# Designing a minibinder against a Clostridium protein-glutamate methylesterase

The surface that the binder covered on this protein-glutamate methylesterase from Clostridium had two parts. One was a largely helical patch of nonpolar side chains with charged residues at its rim, and the other was a neighboring set of glycine-rich loops.

Target sequence: MKRISAIVIGASTGGPKAIEKILMSLPNNLDVPIFIVQHMPKGITKGFANRLNDKCKLNVVEAEDGMKIQNNYVYVAPGGQHMEIISKERISLNMKPHVRGVRPSVDNLFISASKTYKNELLGIVLTGMGKDGTNGVLDIKSRGGTVLVESEETSIIYGMPKSAYEIGKIDEVIPLQDIAKGIVSYVKGEH

Starting binder, 65 residues in three helices: ESELERIFKRYAKKIKSKKSKDFFGNTDAWHKYLDKRFDELIDEIKEAGLDIDSEEFWDLWEEFF

In silico complex, binder last:
């Protein structure tokens, strides 16, 4: 069983509630960092992160450029900037053009993290319209990483997880209420 | 009904009036449309002197978006 060293999560419409449900169910000793892109406007992602931090056992913060990457931290990409994981040590933020109409994009997070963590990356695609994250899933799978997608039954908008699923390479389809358990299972090597 | 809730309902209705079929097959255009509507929503809430980080704000965000 390969070791998981980092988690990336992508979501859009319906994502805030989905992310909250997952993070509230995670233990405080997961021993990996989590990086999140939620399609969300500039100016409110700090409040979103702070609200999650108050409800969760993990430390949830809005990412800043150069911020240190720590286990048991959750880093939320700030609205209006792309978040890329180009080293295991520090967050990289940039103002490169919108990707498919969004910034941050799930693809930029997933692809950069995949190059950095290789087969030790766990990727998760949640509810949202469109196909952001699909190219990222292709990259993760090409490097031997693990990908979970939210089930159609629990997705508010079954667009992004459907597009990822249709690649035909994802590892598991999981209803929202079971995703936190799935994360723990893969991280602990017990699935 | 609070002033914050009235603002959210107006923007949710505005977004719904552009039915998803108007953007089917063009998710880039849909996301650009949403971005502009969300910027307008946040600006209007701030102009009204309302808190964009209140418990009510996040309850409404989760309800409508």
């Amino acid at each position: 069983m390969k070791r998981i060293s980092a988690i990336v999560i992508g979501a859009s419409t319906g994502g805030p509630k989905a992310i909250e449900k997952i993070l509230m169910s995670l233990p405080n000793n997961l021993d990996v960092p989590i990086f999140i892109v939620q399609h969300m406007p500039k100016g409110i992602t700090k409040g979103f992160a702070n609200r999650l931090n108050d409800k969760c056992k993990l430390n949830v913060v809005e990412a800043e450029d150069g911020m240190k990457i720590q286990n048991n931290y959750v880093y939320v990409a700030p609205g209006g900037q792309h978040m890329e994981i180009i080293s295991k040590e520090r967050i990289s933020l940039n103002m490169k053009p919108h990707v498919r109409g969004v910034r941050p994009s799930v693809d930029n997070l997933f692809i950069s993290a995949s190059k950095t963590y290789k087969n030790e990356l766990l990727g998760i695609v949640l509810t949202g319209m469109g196909k952001d994250g699909t190219n990222g899933v292709l990259d993760i799978k090409s490097r031997g990483g693990t990908v979970l997608v939210e089930s159609e039954e629990t997705s508010i908008i079954y667009g992004m997880p459907k597009s990822a699923y249709e690649i035909g390479k994802i590892d598991e389809v999981i209803p929202l209420q079971d995703i936190a358990k799935g994360i723990v299972s893969y991280v602990k090597g017990e699935h | 009904e609070s002033e914050l809730e009235r603002i959210f309902k107006r923007y949710a209705k505005k977004i719904k009036s552009k039915k998803s079929k108007d953007f089917f097959g063009n998710t880039d255009a849909w996301h650009k449309y949403l971005d502009k509507r969300f910027d307008e929503l946040i600006d209007e809430i701030k102009e009204a002197g309302l808190d964009i980080d209140s418990e009510e704000f996040w309850d409404l965000w989760e309800e409508f978006f």

The binder's helix 3 lay against the target's Met40, Pro41, Ile44, Phe48 and Arg51, while helix 2 reached the loops around target Arg100 and Met129. All structures were computed, as was every verdict on whether binding rose, fell or held, and nothing was measured. Each variant was built from and compared with the current lead, the best design up to that point. Substitutions always refer to the binder, and their contact partners to the target.

## Phe24Tyr/Glu55Ile/Asp59His

Glu55 and Asp59, on helix 3, both formed salt bridges with target Arg51, while Phe24 on helix 1 had no steady contact. The variant was expected to be a weaker binder and was dropped. It could not be placed reliably on the target. Removing two negative charges beside an arginine was a plausible cause, although Tyr24 could also have contributed.

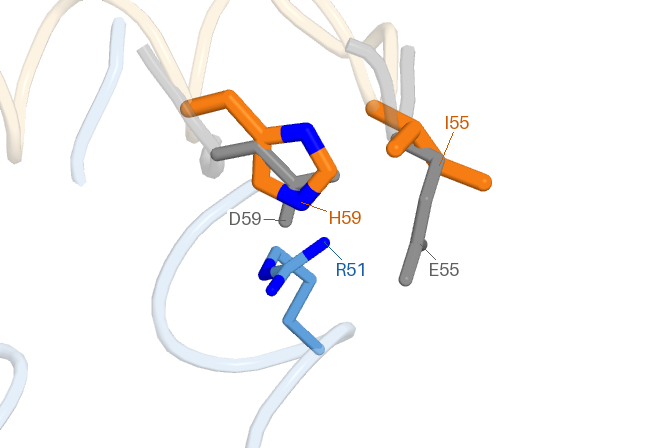
Glu55Ile and Asp59His near target Arg51, with old side chains in gray, new ones in orange and target residues in blue. Dashes in these pictures mark polar contacts in a single prediction; the text follows the consensus of the predictions, so the two can differ.

## Phe65Tyr

Phe65, the binder's C-terminal residue, made a backbone-to-backbone hydrogen bond with target Gly14. Predicted binding stayed about the same, so the starting design remained the current lead. Tyr65 only grazed Thr13 and Gly14, and its added hydroxyl apparently found no useful partner.

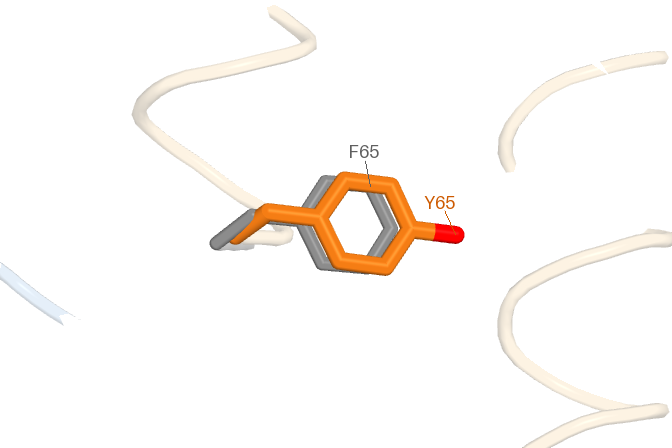
Phe65Tyr, with no target residue near enough to be drawn.

## Ser20Arg/Phe65Tyr

The same tyrosine was next paired with a substitution at Ser20, a helix 1 residue with no lasting target contact. Weaker binding was expected, and the pair was discarded. The modelled placement was uncertain. Since Tyr65 alone had been neutral, suspicion fell on Arg20, at least in this combination, but the contacts offered no explanation.

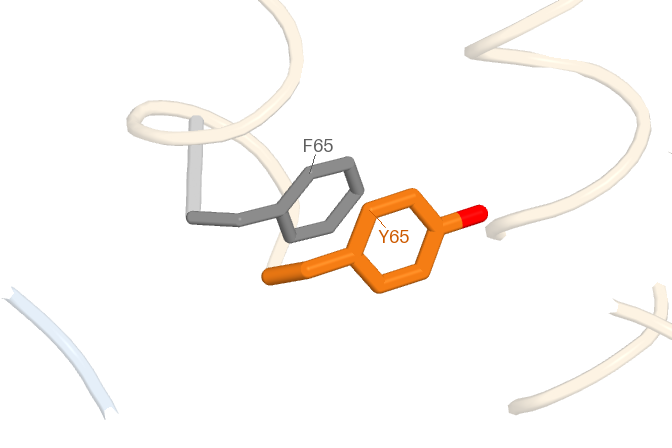
Phe65Tyr in the double variant, with no target residue close enough to show.

## Phe23Gly/Lys32Tyr

Phe23 on helix 1 made no steady contact, and Lys32 on helix 2 just brushed target Gly101. This variant was expected to be a stronger binder and became the current lead.

Tyr32 rested against His98 and Gly101, while Gly23 stayed out of the interface. Binder Asp35 gained a hydrogen bond to His98, and Phe65 lost its bond to Gly14. A flat ring can cover the exposed backbone of a glycine, which may have helped, but the two substitutions were not tested separately.

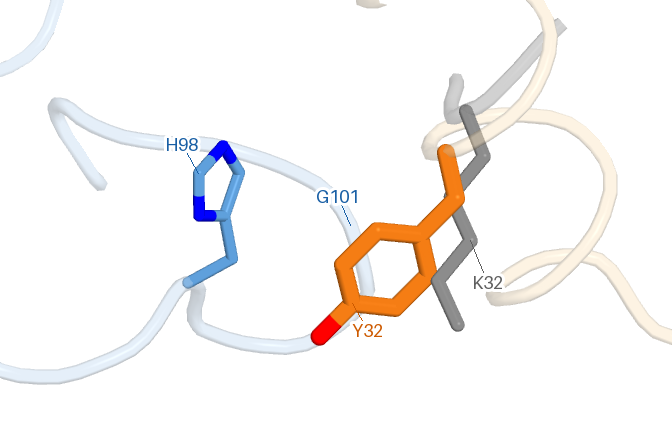
Lys32Tyr beside target His98 and Gly101.

## Phe38Gln/Trp58Phe

Phe38 on helix 2 leaned on target Pro41, and Trp58 on helix 3 spanned Met40, Ile44, Phe48 and Arg51. The pair was predicted to bind more strongly, and both substitutions were carried forward.

Gln38 still met Pro41, while Phe58 sat against Gly47, Phe48 and Arg51. The smaller ring may have fitted this stretch of target helix more comfortably, or glutamine may have suited position 38 better. Either way, the gain came with less aromatic bulk.

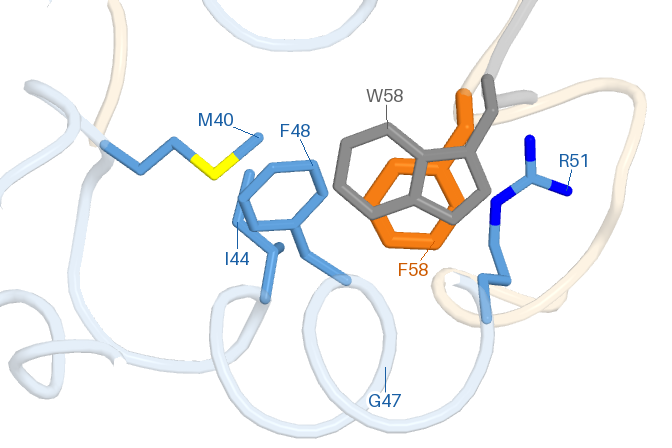
Trp58Phe among target Met40, Ile44, Gly47, Phe48 and Arg51.

## Asn26Thr/Phe57Tyr

Asn26, in the loop before helix 2, lightly touched target Met129 and Gly130, and Phe57 on helix 3 pressed against Ile44. Despite the modest chemical changes, a much weaker binder was expected, and the lead stood. No dependable binding arrangement emerged. Asparagine can adopt turn conformations that branched threonine disfavors, and a tyrosine hydroxyl is costly to bury, so either substitution could have been responsible.

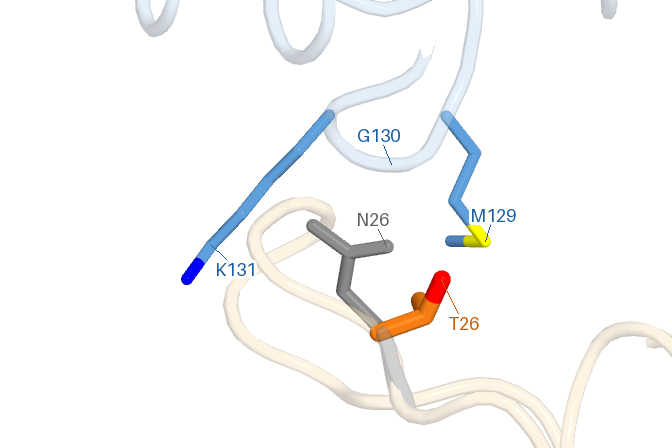
Asn26Thr near target Met129, Gly130 and Lys131.

## Ile42Leu/Glu55Phe

Ile42 on helix 2 lay against target Pro41 and Ile44, while Glu55 by now only skimmed Arg51. The variant was expected to bind more weakly and was set aside.

Each new residue kept its predecessor's partners. Elsewhere, binder Lys19 and Phe24 gained contact with Met129, and Thr27 with Gly130, but the contacts with His98 disappeared, as did the packing of binder Glu62 against Lys17. The binder may have shifted slightly, and Phe55 added a nonpolar ring with little to cover.

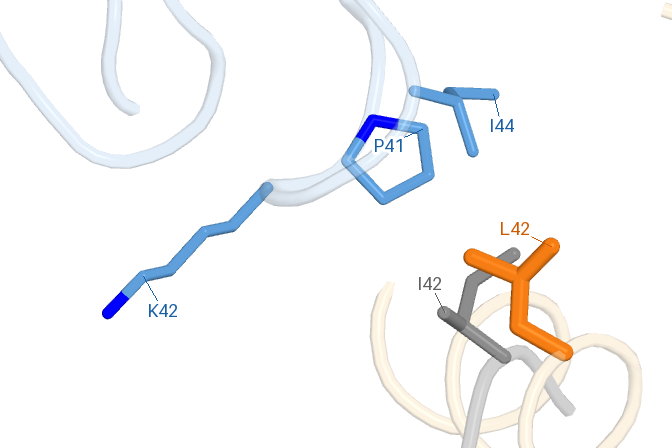
Ile42Leu beside target Pro41, Lys42 and Ile44.

## Glu55Gln/Phe57Ile/Phe58Asn

All three positions were on helix 3. Glu55 was at the fringe of target Arg51, Phe57 met Ile44, and Phe58 covered Gly47, Phe48 and Arg51. Expected binding fell sharply, and none of the substitutions was kept.

Gln55 rested on Arg51 and Ile57 still reached Ile44, but Asn58 retained only Arg51. Binder Trp61 gained Met40, while Glu62 came near the like-charged target Glu20. A small polar side chain at 58 probably left the nonpolar patch poorly covered, though the other changes may have added to the loss.

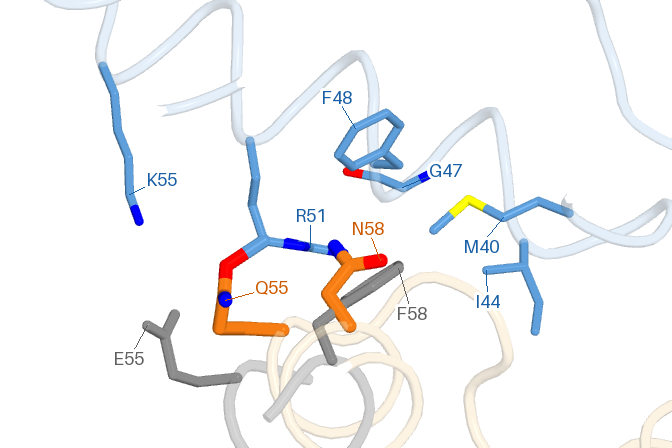
Phe58Asn and Glu55Gln with target Met40, Ile44, Gly47, Phe48, Arg51 and Lys55.

## His31Leu/Tyr32His/Phe65Lys

On helix 2, His31 contacted target Gly101, and Tyr32 contacted both His98 and Gly101. Phe65 grazed Thr13 and Gly14. The result was expected to be a far weaker binder and was rejected. Its position on the target was unresolved. Altering both rings that covered Gly101 may have loosened the hold on that loop, but the terminal lysine was an equally untested factor.

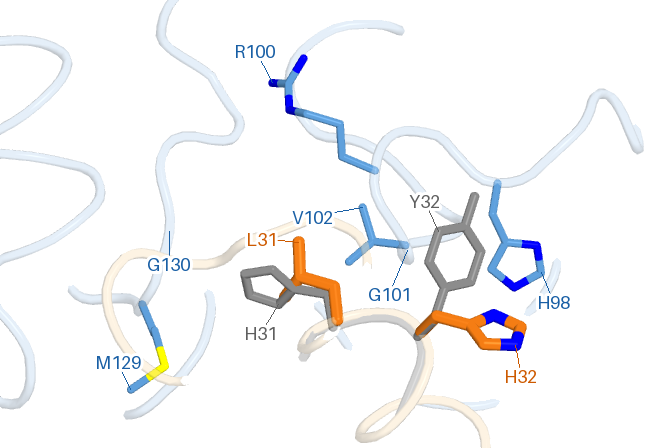
His31Leu and Tyr32His, laid onto the earlier design's pose, near target His98, Arg100, Gly101, Val102, Met129 and Gly130.

## Glu62Leu

Glu62 on helix 3 lay against target Pro16 and Lys17 and hydrogen-bonded to the Lys17 backbone. This single substitution was expected to give a stronger binder, and it entered the lead.

Leu62 kept both neighbors and added Glu20 and Phe48. Binder Thr27 and Trp30 gained contact with Met129, and Thr27 with Gly130, while Tyr32 and Asp35 let go of His98. Leucine probably extended the nonpolar contact to Phe48 while removing a negative charge near Glu20. That seemed to outweigh the lost hydrogen bonds.

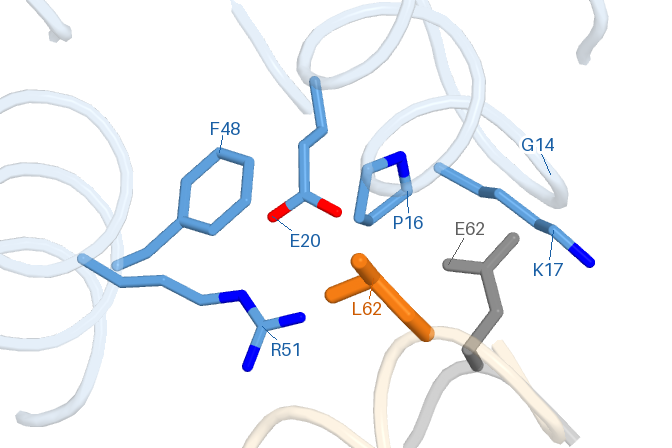
Glu62Leu among target Gly14, Pro16, Lys17, Glu20, Phe48 and Arg51.

## Leu62Phe

Leu62 occupied the space bounded by target Pro16, Lys17, Glu20 and Phe48. With phenylalanine there, the design was expected to bind about equally well, and leucine stayed. Phe62 kept those partners and also reached Arg51, but binder Trp61 lost Pro16. The site seemed to reward nonpolar character without paying more for extra size.

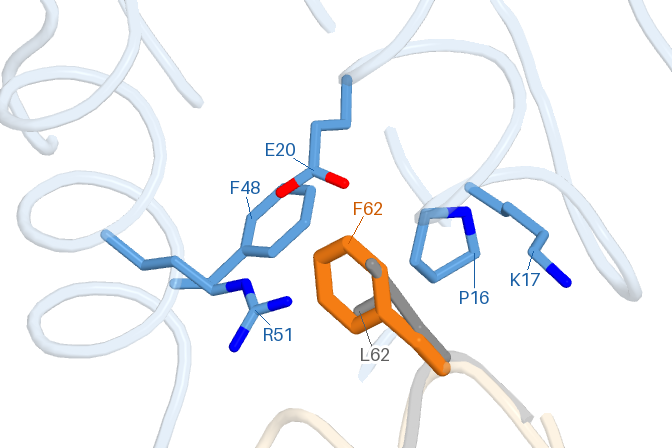
Leu62Phe among target Pro16, Lys17, Glu20, Phe48 and Arg51.

## Lys19Thr/Asp28Trp/Ile42Lys

Lys19 on helix 1 brushed target Met129 and Ile157. On helix 2, Asp28 lay against Arg100, and Ile42 against Pro41 and Ile44. A much weaker binder was predicted, leaving the lead unchanged. The complex could not be modelled with confidence. The variant put a charge against nonpolar residues and removed an acid beside an arginine, both plausible penalties, although their shares were unknown.

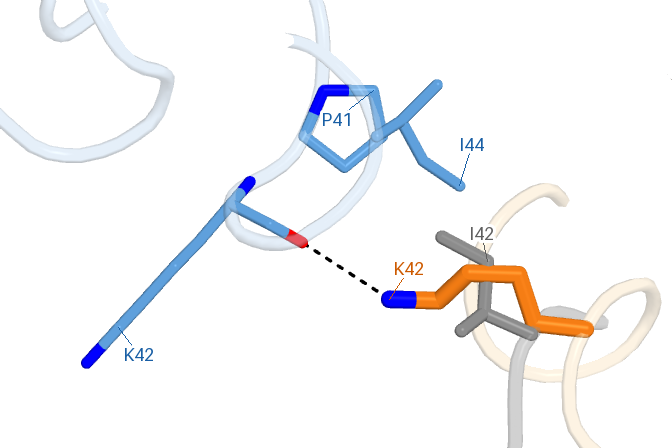
Ile42Lys beside target Pro41, Lys42 and Ile44.

## Trp30Ile/Phe65Arg

Trp30 on helix 2 rested on target Met129, and Phe65 had regained its backbone bond with Gly14. This pair was expected to bind far more weakly and was not retained.

Arg65 nevertheless kept that bond, added hydrogen bonds to Thr13 and the backbones of Ser12 and His39, and touched Pro16. Ile30 still met Met129. Binder Phe24 gained Ile157 and Trp61 gained Phe48, but Thr27 lost Met129, His31 lost Gly101 and Trp61 lost Pro41. The new hydrogen bonds may not have repaid the cost of burying a charge, or losing the ring at 30 may have unsettled helix 2.

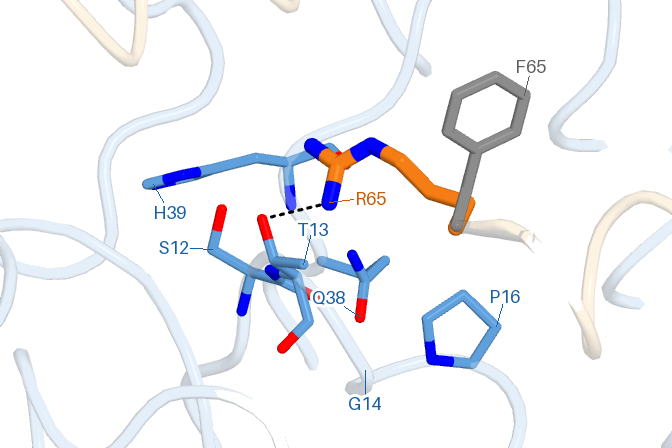
Phe65Arg with target Ser12, Thr13, Gly14, Pro16, Gln38 and His39.

## His31Tyr/Phe65Leu

His31 sat against target Gly101, Val102 and Met129 and hydrogen-bonded to the Met129 backbone, while Phe65 held its bond to Gly14. The variant was expected to be a much weaker binder and was abandoned. No trustworthy model of the complex resulted. Tyrosine may have been too long for the space between the target loops, but Leu65 could not be ruled out.

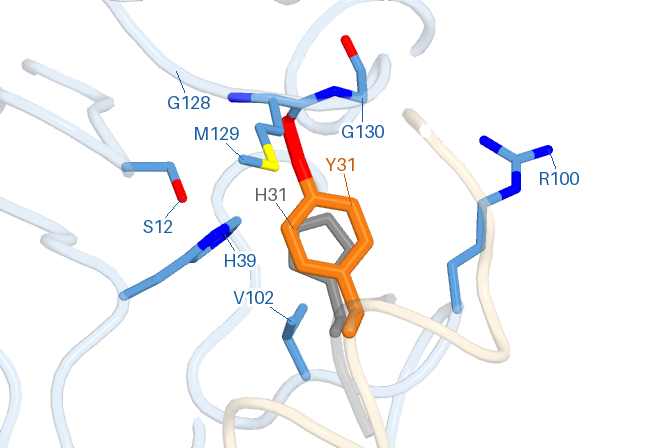
His31Tyr near target Ser12, His39, Arg100, Val102, Gly128, Met129 and Gly130.

## Lys19Arg/Gly25Glu/Trp30Tyr

Lys19 made glancing contact with target Met129 and Ile157, Gly25 on helix 1 had no steady partner, and Trp30 leaned on Met129. Stronger binding was expected, and all three substitutions joined the lead.

Arg19 settled more fully against Met129 and Ile157, Tyr30 kept Met129, and Glu25 remained outside the interface. Arginine's broad, flat end may have covered this surface better than lysine, while glutamate may have steadied the helix more than glycine. The individual effects were not separated.

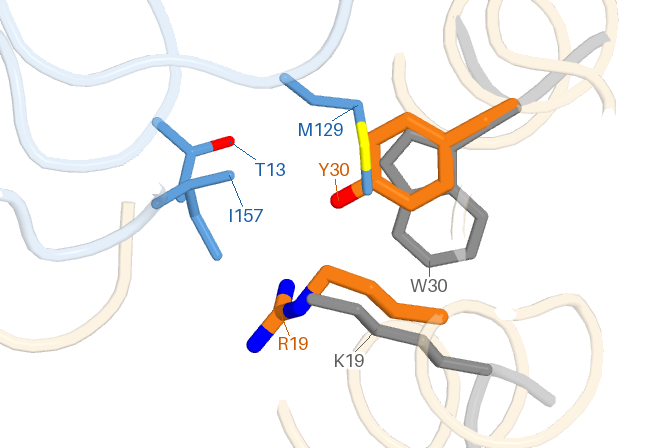
Lys19Arg and Trp30Tyr with target Thr13, Met129 and Ile157.

## Asp28Glu/Ile45Val/Asp53Asn

Asp28 lay against target Arg100, Ile45 on helix 2 had no steady contact, and Asp53, in the loop before helix 3, skimmed Gly47. The combination was expected to be a stronger binder and took over as the current lead.

The substituted positions kept the same contacts. Binder Tyr32 recovered His98, while His31 lost its hydrogen bond to Met129. Glutamate's longer reach and greater helix preference might have helped, but the contacts did not clearly explain the gain.

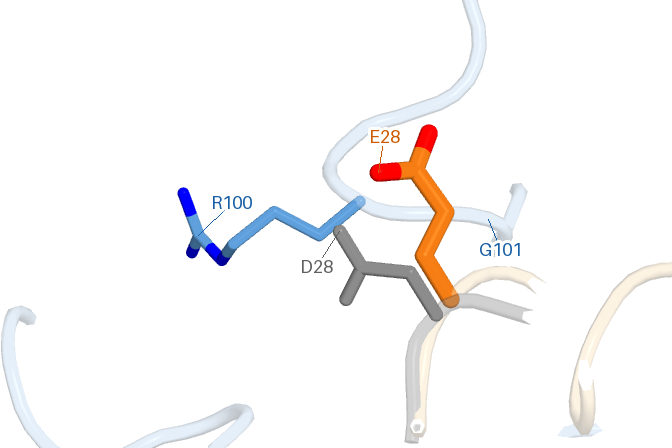
Asp28Glu beside target Arg100 and Gly101.

## Glu28Gln/Asp59Gln

Glu28 rested against target Arg100, and Asp59 formed a salt bridge with Arg51. Neutralizing both was expected to give a far weaker binder, so the acids stayed.

Gln28 still touched Arg100, but Gln59 lost the salt bridge and only brushed target Glu20 and Lys55. Binder Glu55 took up a bridge with Arg51, while Phe58 gave up Ile44 and Gly47 and gained target Lys55. Helix 3 appeared to have slipped, suggesting that Asp59 helped position it, although the charge lost at 28 may also have mattered.

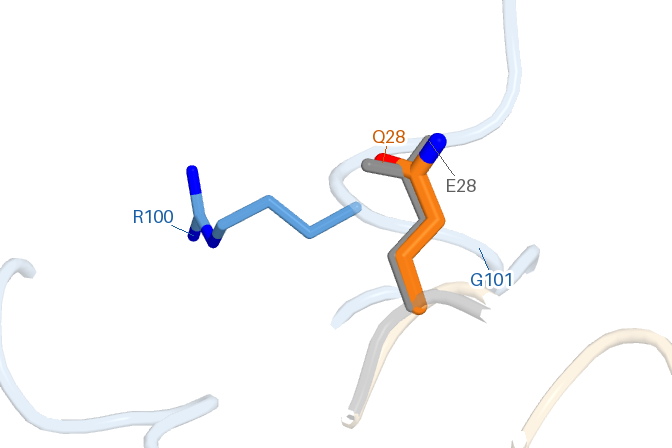
Glu28Gln beside target Arg100 and Gly101.

## Asp22Val/Phe24Gln/Asp35Arg

On helix 1, Asp22 had no steady contact and Phe24 lay against target Met129. Asp35 on helix 2 grazed His98 and Gly101. Little change in binding was expected, and the lead was kept.

Val22 lightly touched Met129, and Gln24 skimmed Met129, Gly130 and Gly159. Arg35 hydrogen-bonded to His98, which binder Tyr32 no longer covered. Small gains and losses at the edge of the interface may have cancelled.

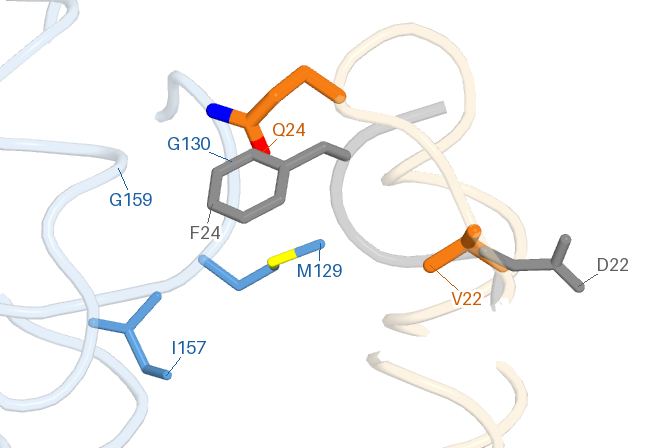
Phe24Gln and Asp22Val near target Met129, Gly130, Ile157 and Gly159.

## The resulting design and the target's preferences

The best design was the lead established by Asp28Glu/Ile45Val/Asp53Asn. It also carried Lys19Arg, Phe23Gly, Gly25Glu, Trp30Tyr, Lys32Tyr, Phe38Gln, Trp58Phe and Glu62Leu. It was expected to be a far stronger binder than the starting design, and its interface was modelled with confidence.

Final sequence: ESELERIFKRYAKKIKSKRSKDGFENTEAYHYYLDKRQDELIDEVKEAGLDINSEEFFDLWLEFF

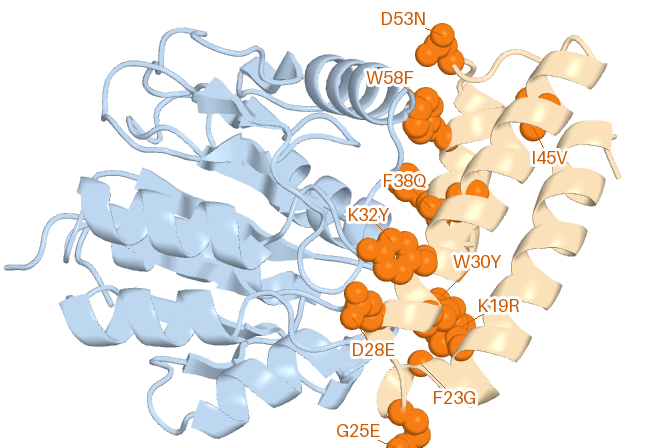
The whole final complex, with the target in pale blue, the binder in pale orange and side chains that differ from the start as orange spheres.

The predictions favored a continuous nonpolar face over target Pro16, Met40, Pro41, Ile44 and Phe48, supplied by binder Ile42, Phe57, Phe58, Trp61 and Leu62. The clearest evidence came from position 62, where leucine improved on glutamate and phenylalanine did about as well. Beside this face, they favored acids at binder positions 59 and 28, facing target Arg51 and Arg100.

Over the target loops, the favored arrangement had binder Arg19 and an aromatic residue at 30 against Met129, with His31 and Tyr32 covering Gly101. Phenylalanine or tyrosine served at position 65, near target Gly14. These preferences came mostly from grouped substitutions and were correspondingly less certain.

With the same caution, the predictions argued against a small polar residue at binder position 58, a charge at 42, replacing His31, removing the ring at 65, or neutralizing the acids that faced the target's arginines.